The starting design is a 72-residue minibinder that lays two helices against subunit F of the V-type ATP synthase from a Thermoprotei archaeon.

Target: MRTRIIRKDVLVIGDRILCLIGSAAGLDYLEFSGTNCKDVYDFLNENAMNYGVIIISRETVSLCRDVNTFLKNLPESILSIVIDTPRTMERIDVKKYYEDIIRKYIGLKVTL

Starting design: GLSREEIEELILAFINIIPTVEEKVEKLREKRREEGSEETEEELEMAERALDIFIKAGPAFKDLFEEFFKNN

In silico complex, binder last:
Amino acid sequence: MRTRIIRKDVLVIGDRILCLIGSAAGLDYLEFSGTNCKDVYDFLNENAMNYGVIIISRETVSLCRDVNTFLKNLPESILSIVIDTPRTMERIDVKKYYEDIIRKYIGLKVTL
Amino acid sequence: GLSREEIEELILAFINIIPTVEEKVEKLREKRREEGSEETEEELEMAERALDIFIKAGPAFKDLFEEFFKNN
Repeated sequence: MRTRIIRKDVLVIGDRILCLIGSAAGLDYLEFSGTNCKDVYDFLNENAMNYGVIIISRETVSLCRDVNTFLKNLPESILSIVIDTPRTMERIDVKKYYEDIIRKYIGLKVTL
Repeated sequence: GLSREEIEELILAFINIIPTVEEKVEKLREKRREEGSEETEEELEMAERALDIFIKAGPAFKDLFEEFFKNN
């Protein structure tokens, strides 16, 4: 009989706002302050194998070379997904983009 | 409470997560069609679960987002 271990936990790493999203989704999260690269690296080095998915901000991987390298060397069984931050997004039609995403995937309609 | 600017950042971060994770799911579905390995099935399962989690988190922010758009 084959034993399959699926890591179902998701970790969110990023600024306060991204961590708020992670918290609301019931996920583990770790705040990147803009300067605490060592704390992020140390946490990942000790705990990354507990997660199946690591959601991490572009800011974190861009500013923390050791974190970026660590994530690239993880086993393929652990997915790292880099999320662009709001600061890197140009002007967009937030109402329309929100409605398109929310209607498409969760069936909510924002009434204007 | 959150400032109006922080609420806008929250909205933008949230609606960026879903398409990014969906793109990963789609790339893994393509990989499954090419390889069909057990490892690919595990990766896809994890990515699809992550996508579902973030989509289902949307209702937690519904009132906040509606109030933001009402005042714009």

Its first helix runs past the target's Ile17, Ile21, Ile83 and Val94, while its second reaches Leu27, Ile55, Leu79 and Tyr98. All structures here are modeled, so every effect on binding is a prediction, not a measurement. Changes carry forward only when a mutant improves on the best design so far.

## Mutant 1

How does the Glu6Thr, Glu22Ala mutant bind compared with the starting design?

Result: It is predicted to bind far more weakly. Thr6 gives up a salt bridge to the target's Arg16, and Ala22 still touches the target's Tyr105 but cannot hydrogen-bond to it. Either loss could be responsible.

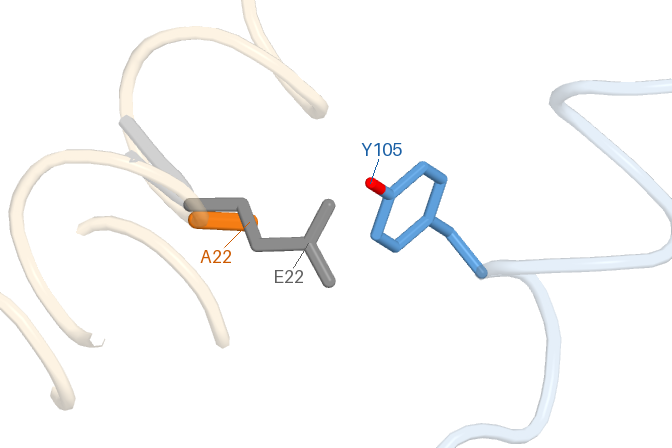
Glu22Ala beside Tyr105, with the old side chain gray, the new one orange and target residues blue. Each close-up shows one of several predicted models, with close polar atoms joined by dashes; the text goes by what most predictions agree on, which may be fewer bonds.

## Mutant 2

True or false: would Glu6Lys with Leu10Phe cost the binder some of its binding?

Result: True; the predicted loss is large. The model cannot place this mutant reliably, so its contacts are unknown. Lysine may repel the target's Arg16, and phenylalanine may crowd Ile17, Leu20 and Ile21, where the leucine sat.

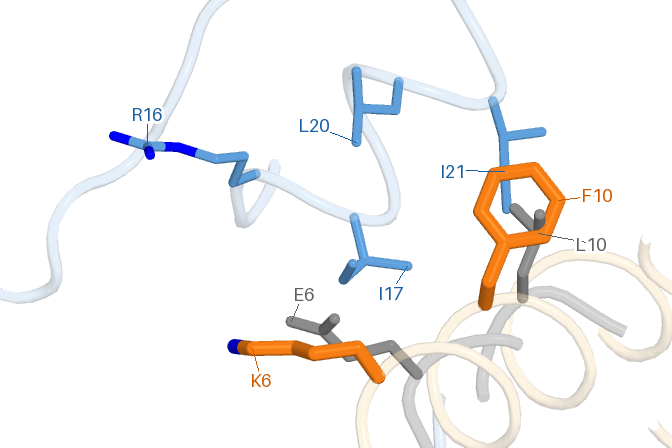
Leu10Phe and Glu6Lys with target Arg16, Ile17, Leu20 and Ile21.

## Mutant 3

Do Val21Leu and Lys62Arg impair binding?

Result: No; predicted binding is essentially intact. Both changes preserve the side chain's character, and the residues keep their respective target partners, Ile81 and Leu108.

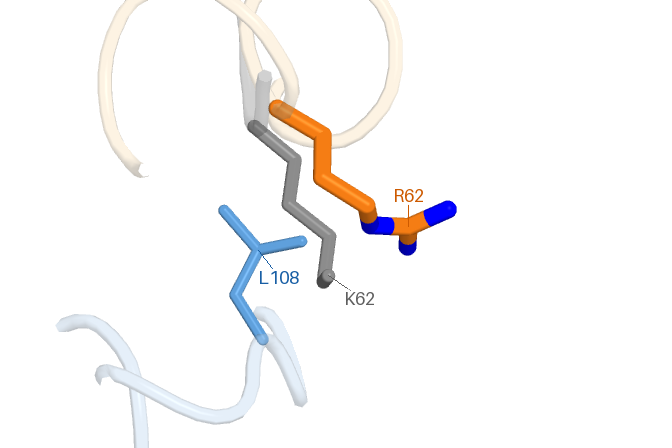
Lys62Arg beside target Leu108.

## Mutant 4

How does the Met46Lys, Pro59Phe mutant compare with the best design so far?

Result: It is predicted to bind more tightly, and both changes carry forward. Lys46 trades methionine's contact with the target's Leu79 for a hydrogen bond to the Ser77 backbone. Where proline touched only the target's Ile106, Phe59 also covers Ile102 and Tyr105, a greasy patch suited to a ring. Either change may supply the gain.

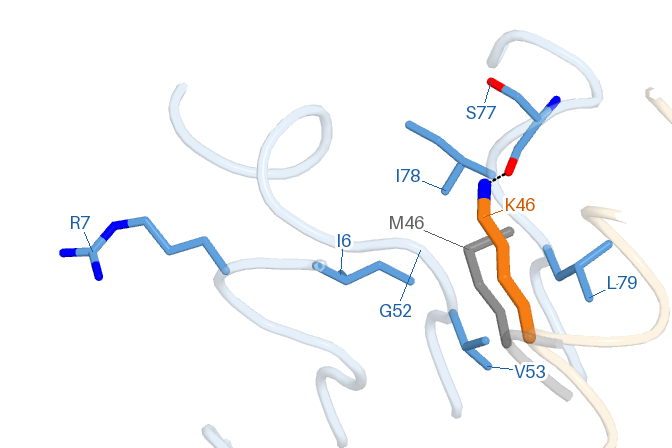
Met46Lys among target Gly52, Ser77 and Leu79.

## Mutant 5

True or false: would Glu9Gln, Ile15Lys and Phe69Leu together cost binding?

Result: False; binding is predicted to hold about steady. Gln9 loses a salt bridge to the target's Arg87. Lys15 leaves the target's Tyr98 but still meets Tyr97 and Ile101, perhaps through its long carbon stem. Leu69 keeps the phenylalanine's partners.

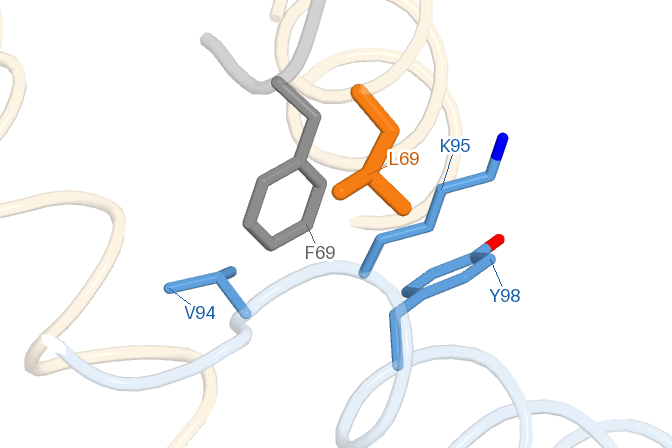
Phe69Leu with target Val94, Lys95 and Tyr98.

## Mutant 6

Do Leu10Thr, Arg49Asn and Phe69Leu impair binding?

Result: No; the prediction hardly moves. On the target, the smaller Thr10 retains only Ile21 and Leu69 only Lys95. Asn49 rests against the target's Lys8, which also gains a salt bridge with binder Glu45, possibly offsetting those losses.

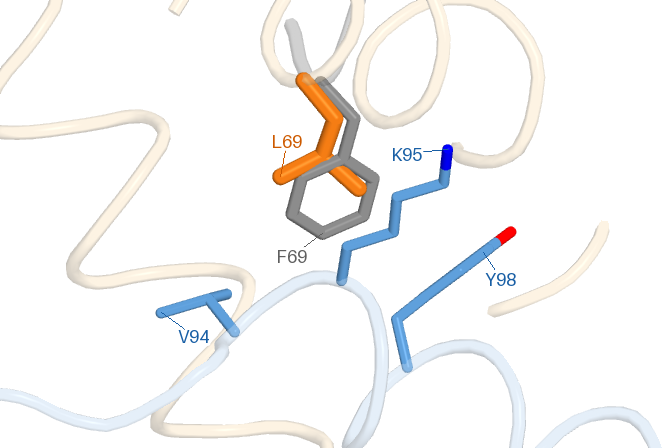
Phe69Leu near target Val94, Lys95 and Tyr98.

## Mutant 7

How does the Leu10Thr, Glu39Leu mutant compare with the best design so far?

Result: Its predicted binding is far weaker. Thr10 stays by the target's Ile17 and Ile21, while Leu39 replaces a likely repulsion from the target's Glu76 with a contact to Ser77. Thr10 is tolerated in mutant 6, so suspicion falls on Leu39, though the contacts do not explain the drop.

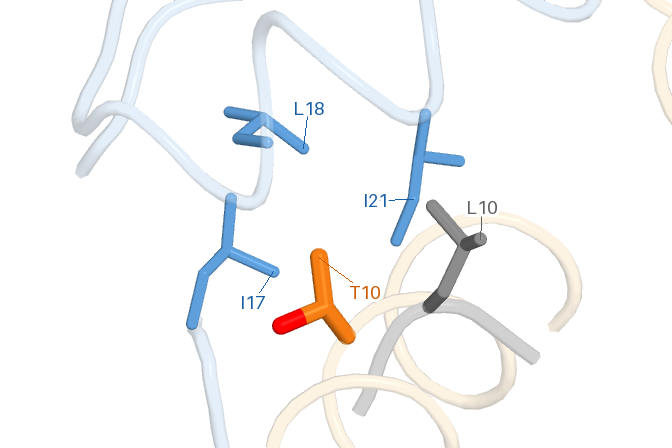
Leu10Thr with target Ile17, Leu18 and Ile21, the old binder laid onto the new pose.

## Mutant 8

True or false: would Leu12Met with Asp52Glu cost binding?

Result: False; binding is expected to stay about the same. Met12, still hydrophobic, keeps the target's Val94 and adds Met89. Neither acid at binder position 52 makes lasting contact with the target.

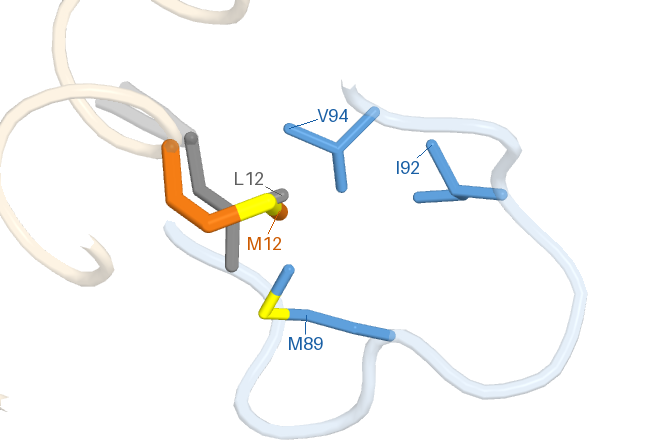
Leu12Met with target Met89, Ile92 and Val94.

## Mutant 9

Do Ile11Leu, Asn16Ser and Arg49Asn impair binding?

Result: No, they improve predicted binding, and all three carry forward. Leu11 extends its hydrophobic contact from the target's Val94 to Tyr98, and Ser16 shifts from the target's Asp84 to Thr85. Asn49 again meets the target's Lys8, and binder Glu38 gains a salt bridge to the target's Arg4. Mutant 6 carries Asn49 without benefit, hinting that the other changes matter more.

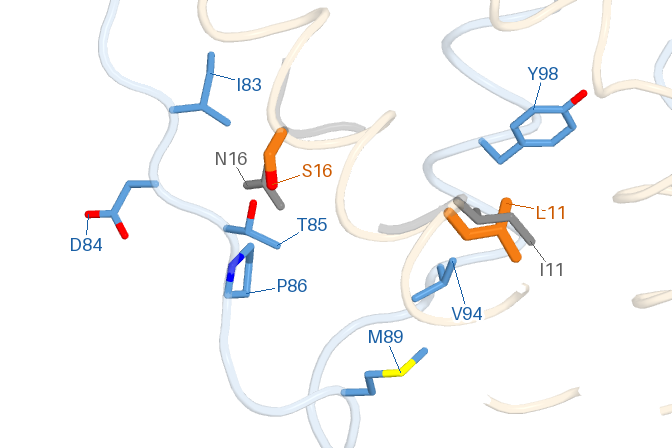
Asn16Ser and Ile11Leu with target Asp84, Thr85, Val94 and Tyr98.

## Mutant 10

How does the Leu12Phe, Leu51Tyr mutant compare with the best design so far?

Result: It is predicted to bind more weakly. Phe12 adds the target's Thr85 to Pro86 and Met89, but Tyr51 loses a faint contact with the target's Tyr105. Binder Ile15 and Ile18 slip from the target's Val94 and Ile101, so the added bulk may disturb the fit.

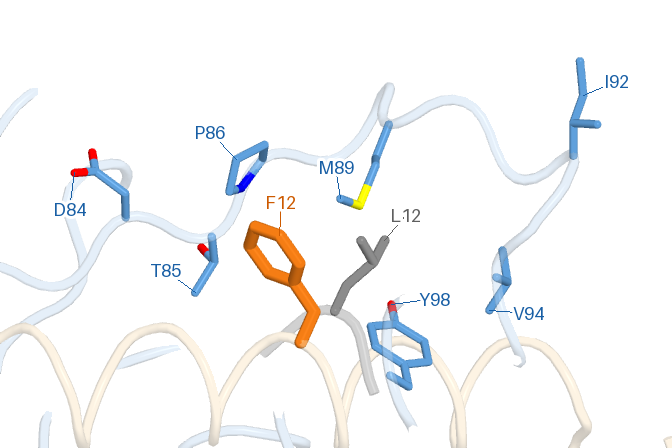
Leu12Phe with target Thr85, Pro86 and Met89.

## Mutant 11

True or false: would Leu10Thr with Phe69Leu cost binding?

Result: False; modeled binding is largely retained. Thr10 lets go of the target's Ile17 and Leu69 of its Leu112, but Ile21, Lys95 and Tyr98 stay covered. As in mutant 6, these positions seem to tolerate smaller side chains.

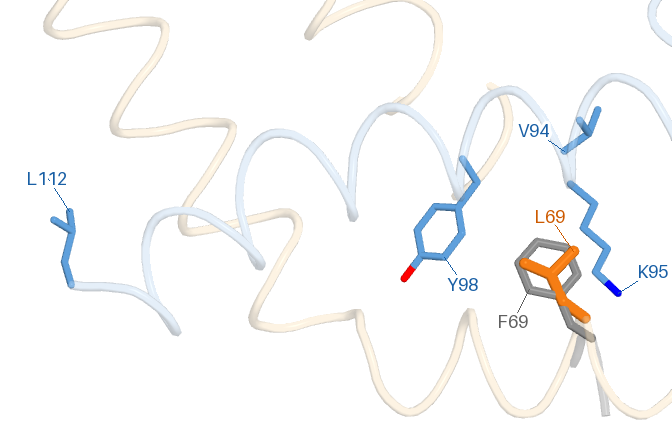
Phe69Leu with target Lys95, Tyr98 and Leu112.

## Mutant 12

Do Leu10Tyr and Ile55Val impair binding?

Result: Yes, severely, according to the model. Tyr10 touches more of the target than leucine did, even hydrogen-bonding to Asp15, but the binder adopts a different pose. The shorter Val55 only grazes the target's Tyr105. Together with mutant 2, this suggests that position 10 lacks room for a ring.

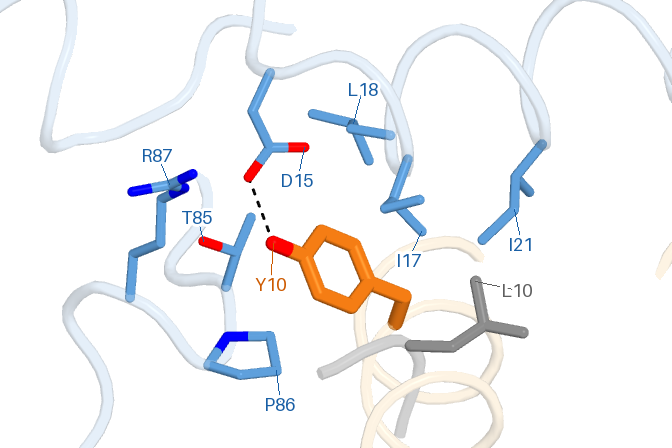
Leu10Tyr among target Asp15, Ile17, Ile21 and Pro86.

## Mutant 13

How does the Leu11Gln, Phe54Tyr mutant compare with the best design so far?

Result: It is predicted to bind far more weakly. Gln11 loses the target's Tyr98, while Tyr54 keeps the target's Ile21, Leu27 and Ile55 but loses Val10 and Val12. Both changes bring polar groups to hydrophobic sites, where shedding water is probably costly.

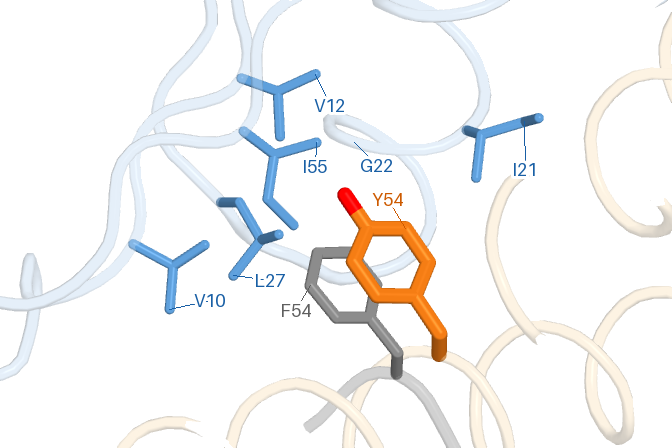
Phe54Tyr among target Val10, Val12, Ile21, Leu27 and Ile55.

## Mutant 14

True or false: would Thr20Ser with Phe65Leu cost binding?

Result: True; much of the predicted binding is lost. Without threonine's methyl group, Ser20 merely brushes the target's Ile83. Leu65 still meets the target's Tyr98 but offers it no aromatic face. Either trim could loosen the fit.

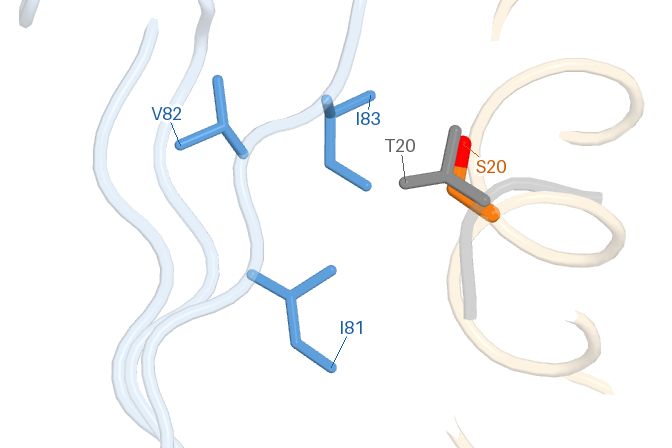
Thr20Ser beside target Ile81, Val82 and Ile83.

## Mutant 15

Do Glu43Gln and Leu51Met impair binding?

Result: Yes, predicted binding is impaired. Gln43 replaces an acid near the target's Glu76 and hydrogen-bonds to that residue's backbone, which looks favorable. Met51, like leucine, only skims the target's Tyr105. Binder Glu22 stops leaning on that tyrosine, but the contacts offer no clear explanation.

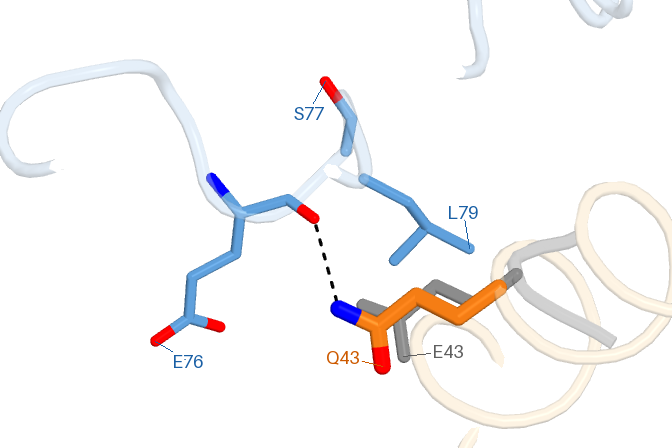
Glu43Gln with target Glu76, Ser77 and Leu79.

## Mutant 16

How does the Glu8Ile, Glu43Lys, Phe54Ile mutant compare with the best design so far?

Result: Its predicted binding is much weaker. Lys43 forms a salt bridge with the target's Glu76, but Ile8 loses the target's Met89. Ile54 all but vacates the pocket that phenylalanine filled between the target's Val10, Val12, Ile21, Leu27 and Ile55, which is the likeliest cause.

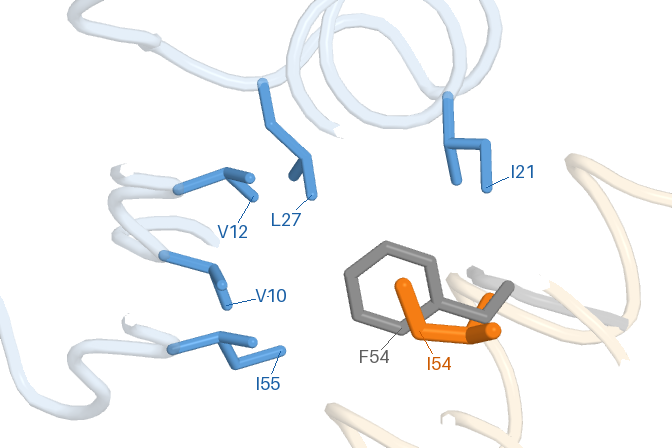
Phe54Ile with target Val10, Val12, Ile21, Leu27 and Ile55.

## Mutant 17

True or false: would Asp52Glu with Gly58Leu cost binding?

Result: False; it is predicted to gain binding, and both changes carry forward. Glycine scarcely reached the target's Tyr98, whereas Leu58 nestles against Tyr98, Ile101 and Ile102. Binder Glu66 also gains a hydrogen bond to that tyrosine. Glu52 stays clear of the target and brings no gain in mutant 8, so filling the hydrophobic gap probably explains the improvement.

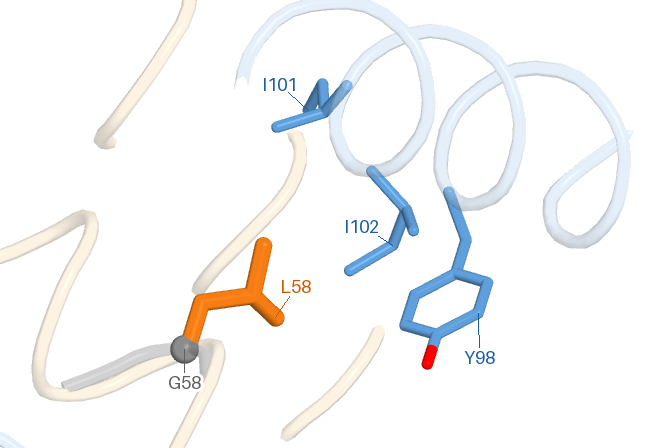
Gly58Leu with target Tyr98, Ile101 and Ile102.

## Mutant 18

Do Glu38Leu, Glu42Asp and Phe65Asp impair binding?

Result: Yes, predicted binding falls sharply. Both glutamates formed salt bridges with the target's Arg4, but leucine has no charge and aspartate may be too short. Asp65 abandons the target's Tyr98. Any of these losses could contribute.

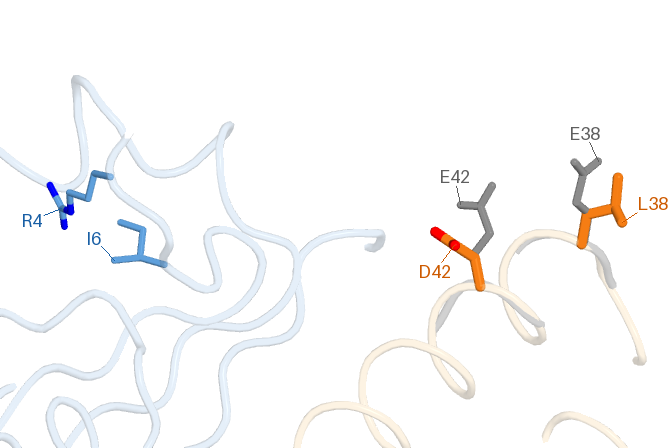
Glu42Asp and Glu38Leu with target Arg4 and Ile6.

## Mutant 19

How does the Ser16Asn, Leu58Ala mutant compare with the best design so far?

Result: It is predicted to bind more weakly. Asn16 moves back from the target's Thr85 to Asp84. Ala58 makes a backbone hydrogen bond to the target's Tyr98 but no longer reaches Ile101 or Ile102. This fits a need for bulk at position 58, though Asn16 may share the blame.

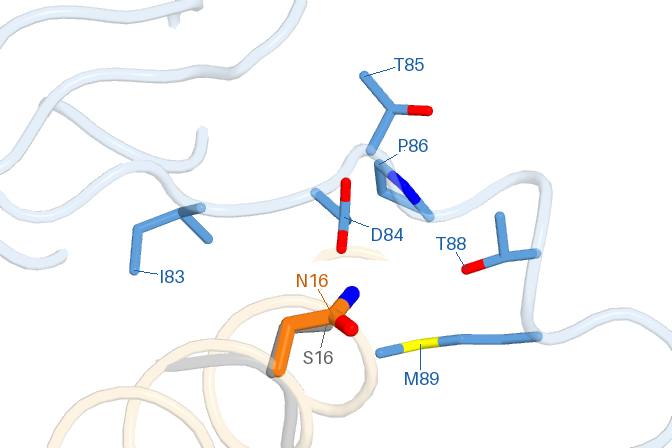
Ser16Asn with target Asp84, Thr85 and Pro86.

## The final design

The best design overall is mutant 17, carrying Ile11Leu, Asn16Ser, Met46Lys, Arg49Asn, Asp52Glu, Gly58Leu and Pro59Phe. It is predicted to bind far better than the starting design, with a confidently modeled interface.

Final design: GLSREEIEELLLAFISIIPTVEEKVEKLREKRREEGSEETEEELEKAENALEIFIKALFAFKDLFEEFFKNN

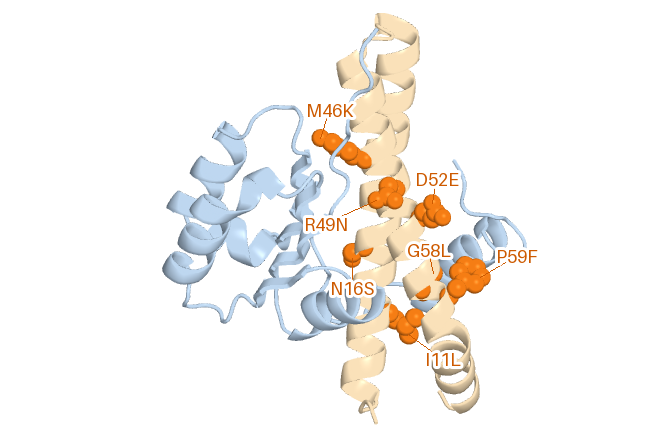
The whole final complex, target pale blue and binder pale orange, with side chains that differ from the start as orange spheres.

## What this target wants

Because every mutant combines changes, preferences at single positions are inferences. The predictions favor hydrophobic coverage of the target helix bearing Tyr98, Ile101, Ile102 and Tyr105, supplied by binder Leu11, Leu58, Phe59 and Phe65. They also favor Phe54 in the pocket by the target's Ile21, Leu27 and Ile55, and Thr20 against its Ile83. Binder position 10 accepts leucine or, in most settings, threonine, and position 69 accepts phenylalanine or leucine.

Around this core, the favored designs pair binder Glu6 with the target's Arg16, Glu22 with Lys104 and Tyr105, and Glu38 and Glu42 with Arg4. Binder Lys46 and Asn49 hydrogen-bond to the target's backbone, and a small Ser16 sits by its Thr85.

The predictions argue against rings at binder position 10, polar groups at 11 or 54, and smaller side chains at 20, 54, 58 or 65. Removing the like-charge pairings near the target's Glu76 brings no predicted gain in the combinations tried.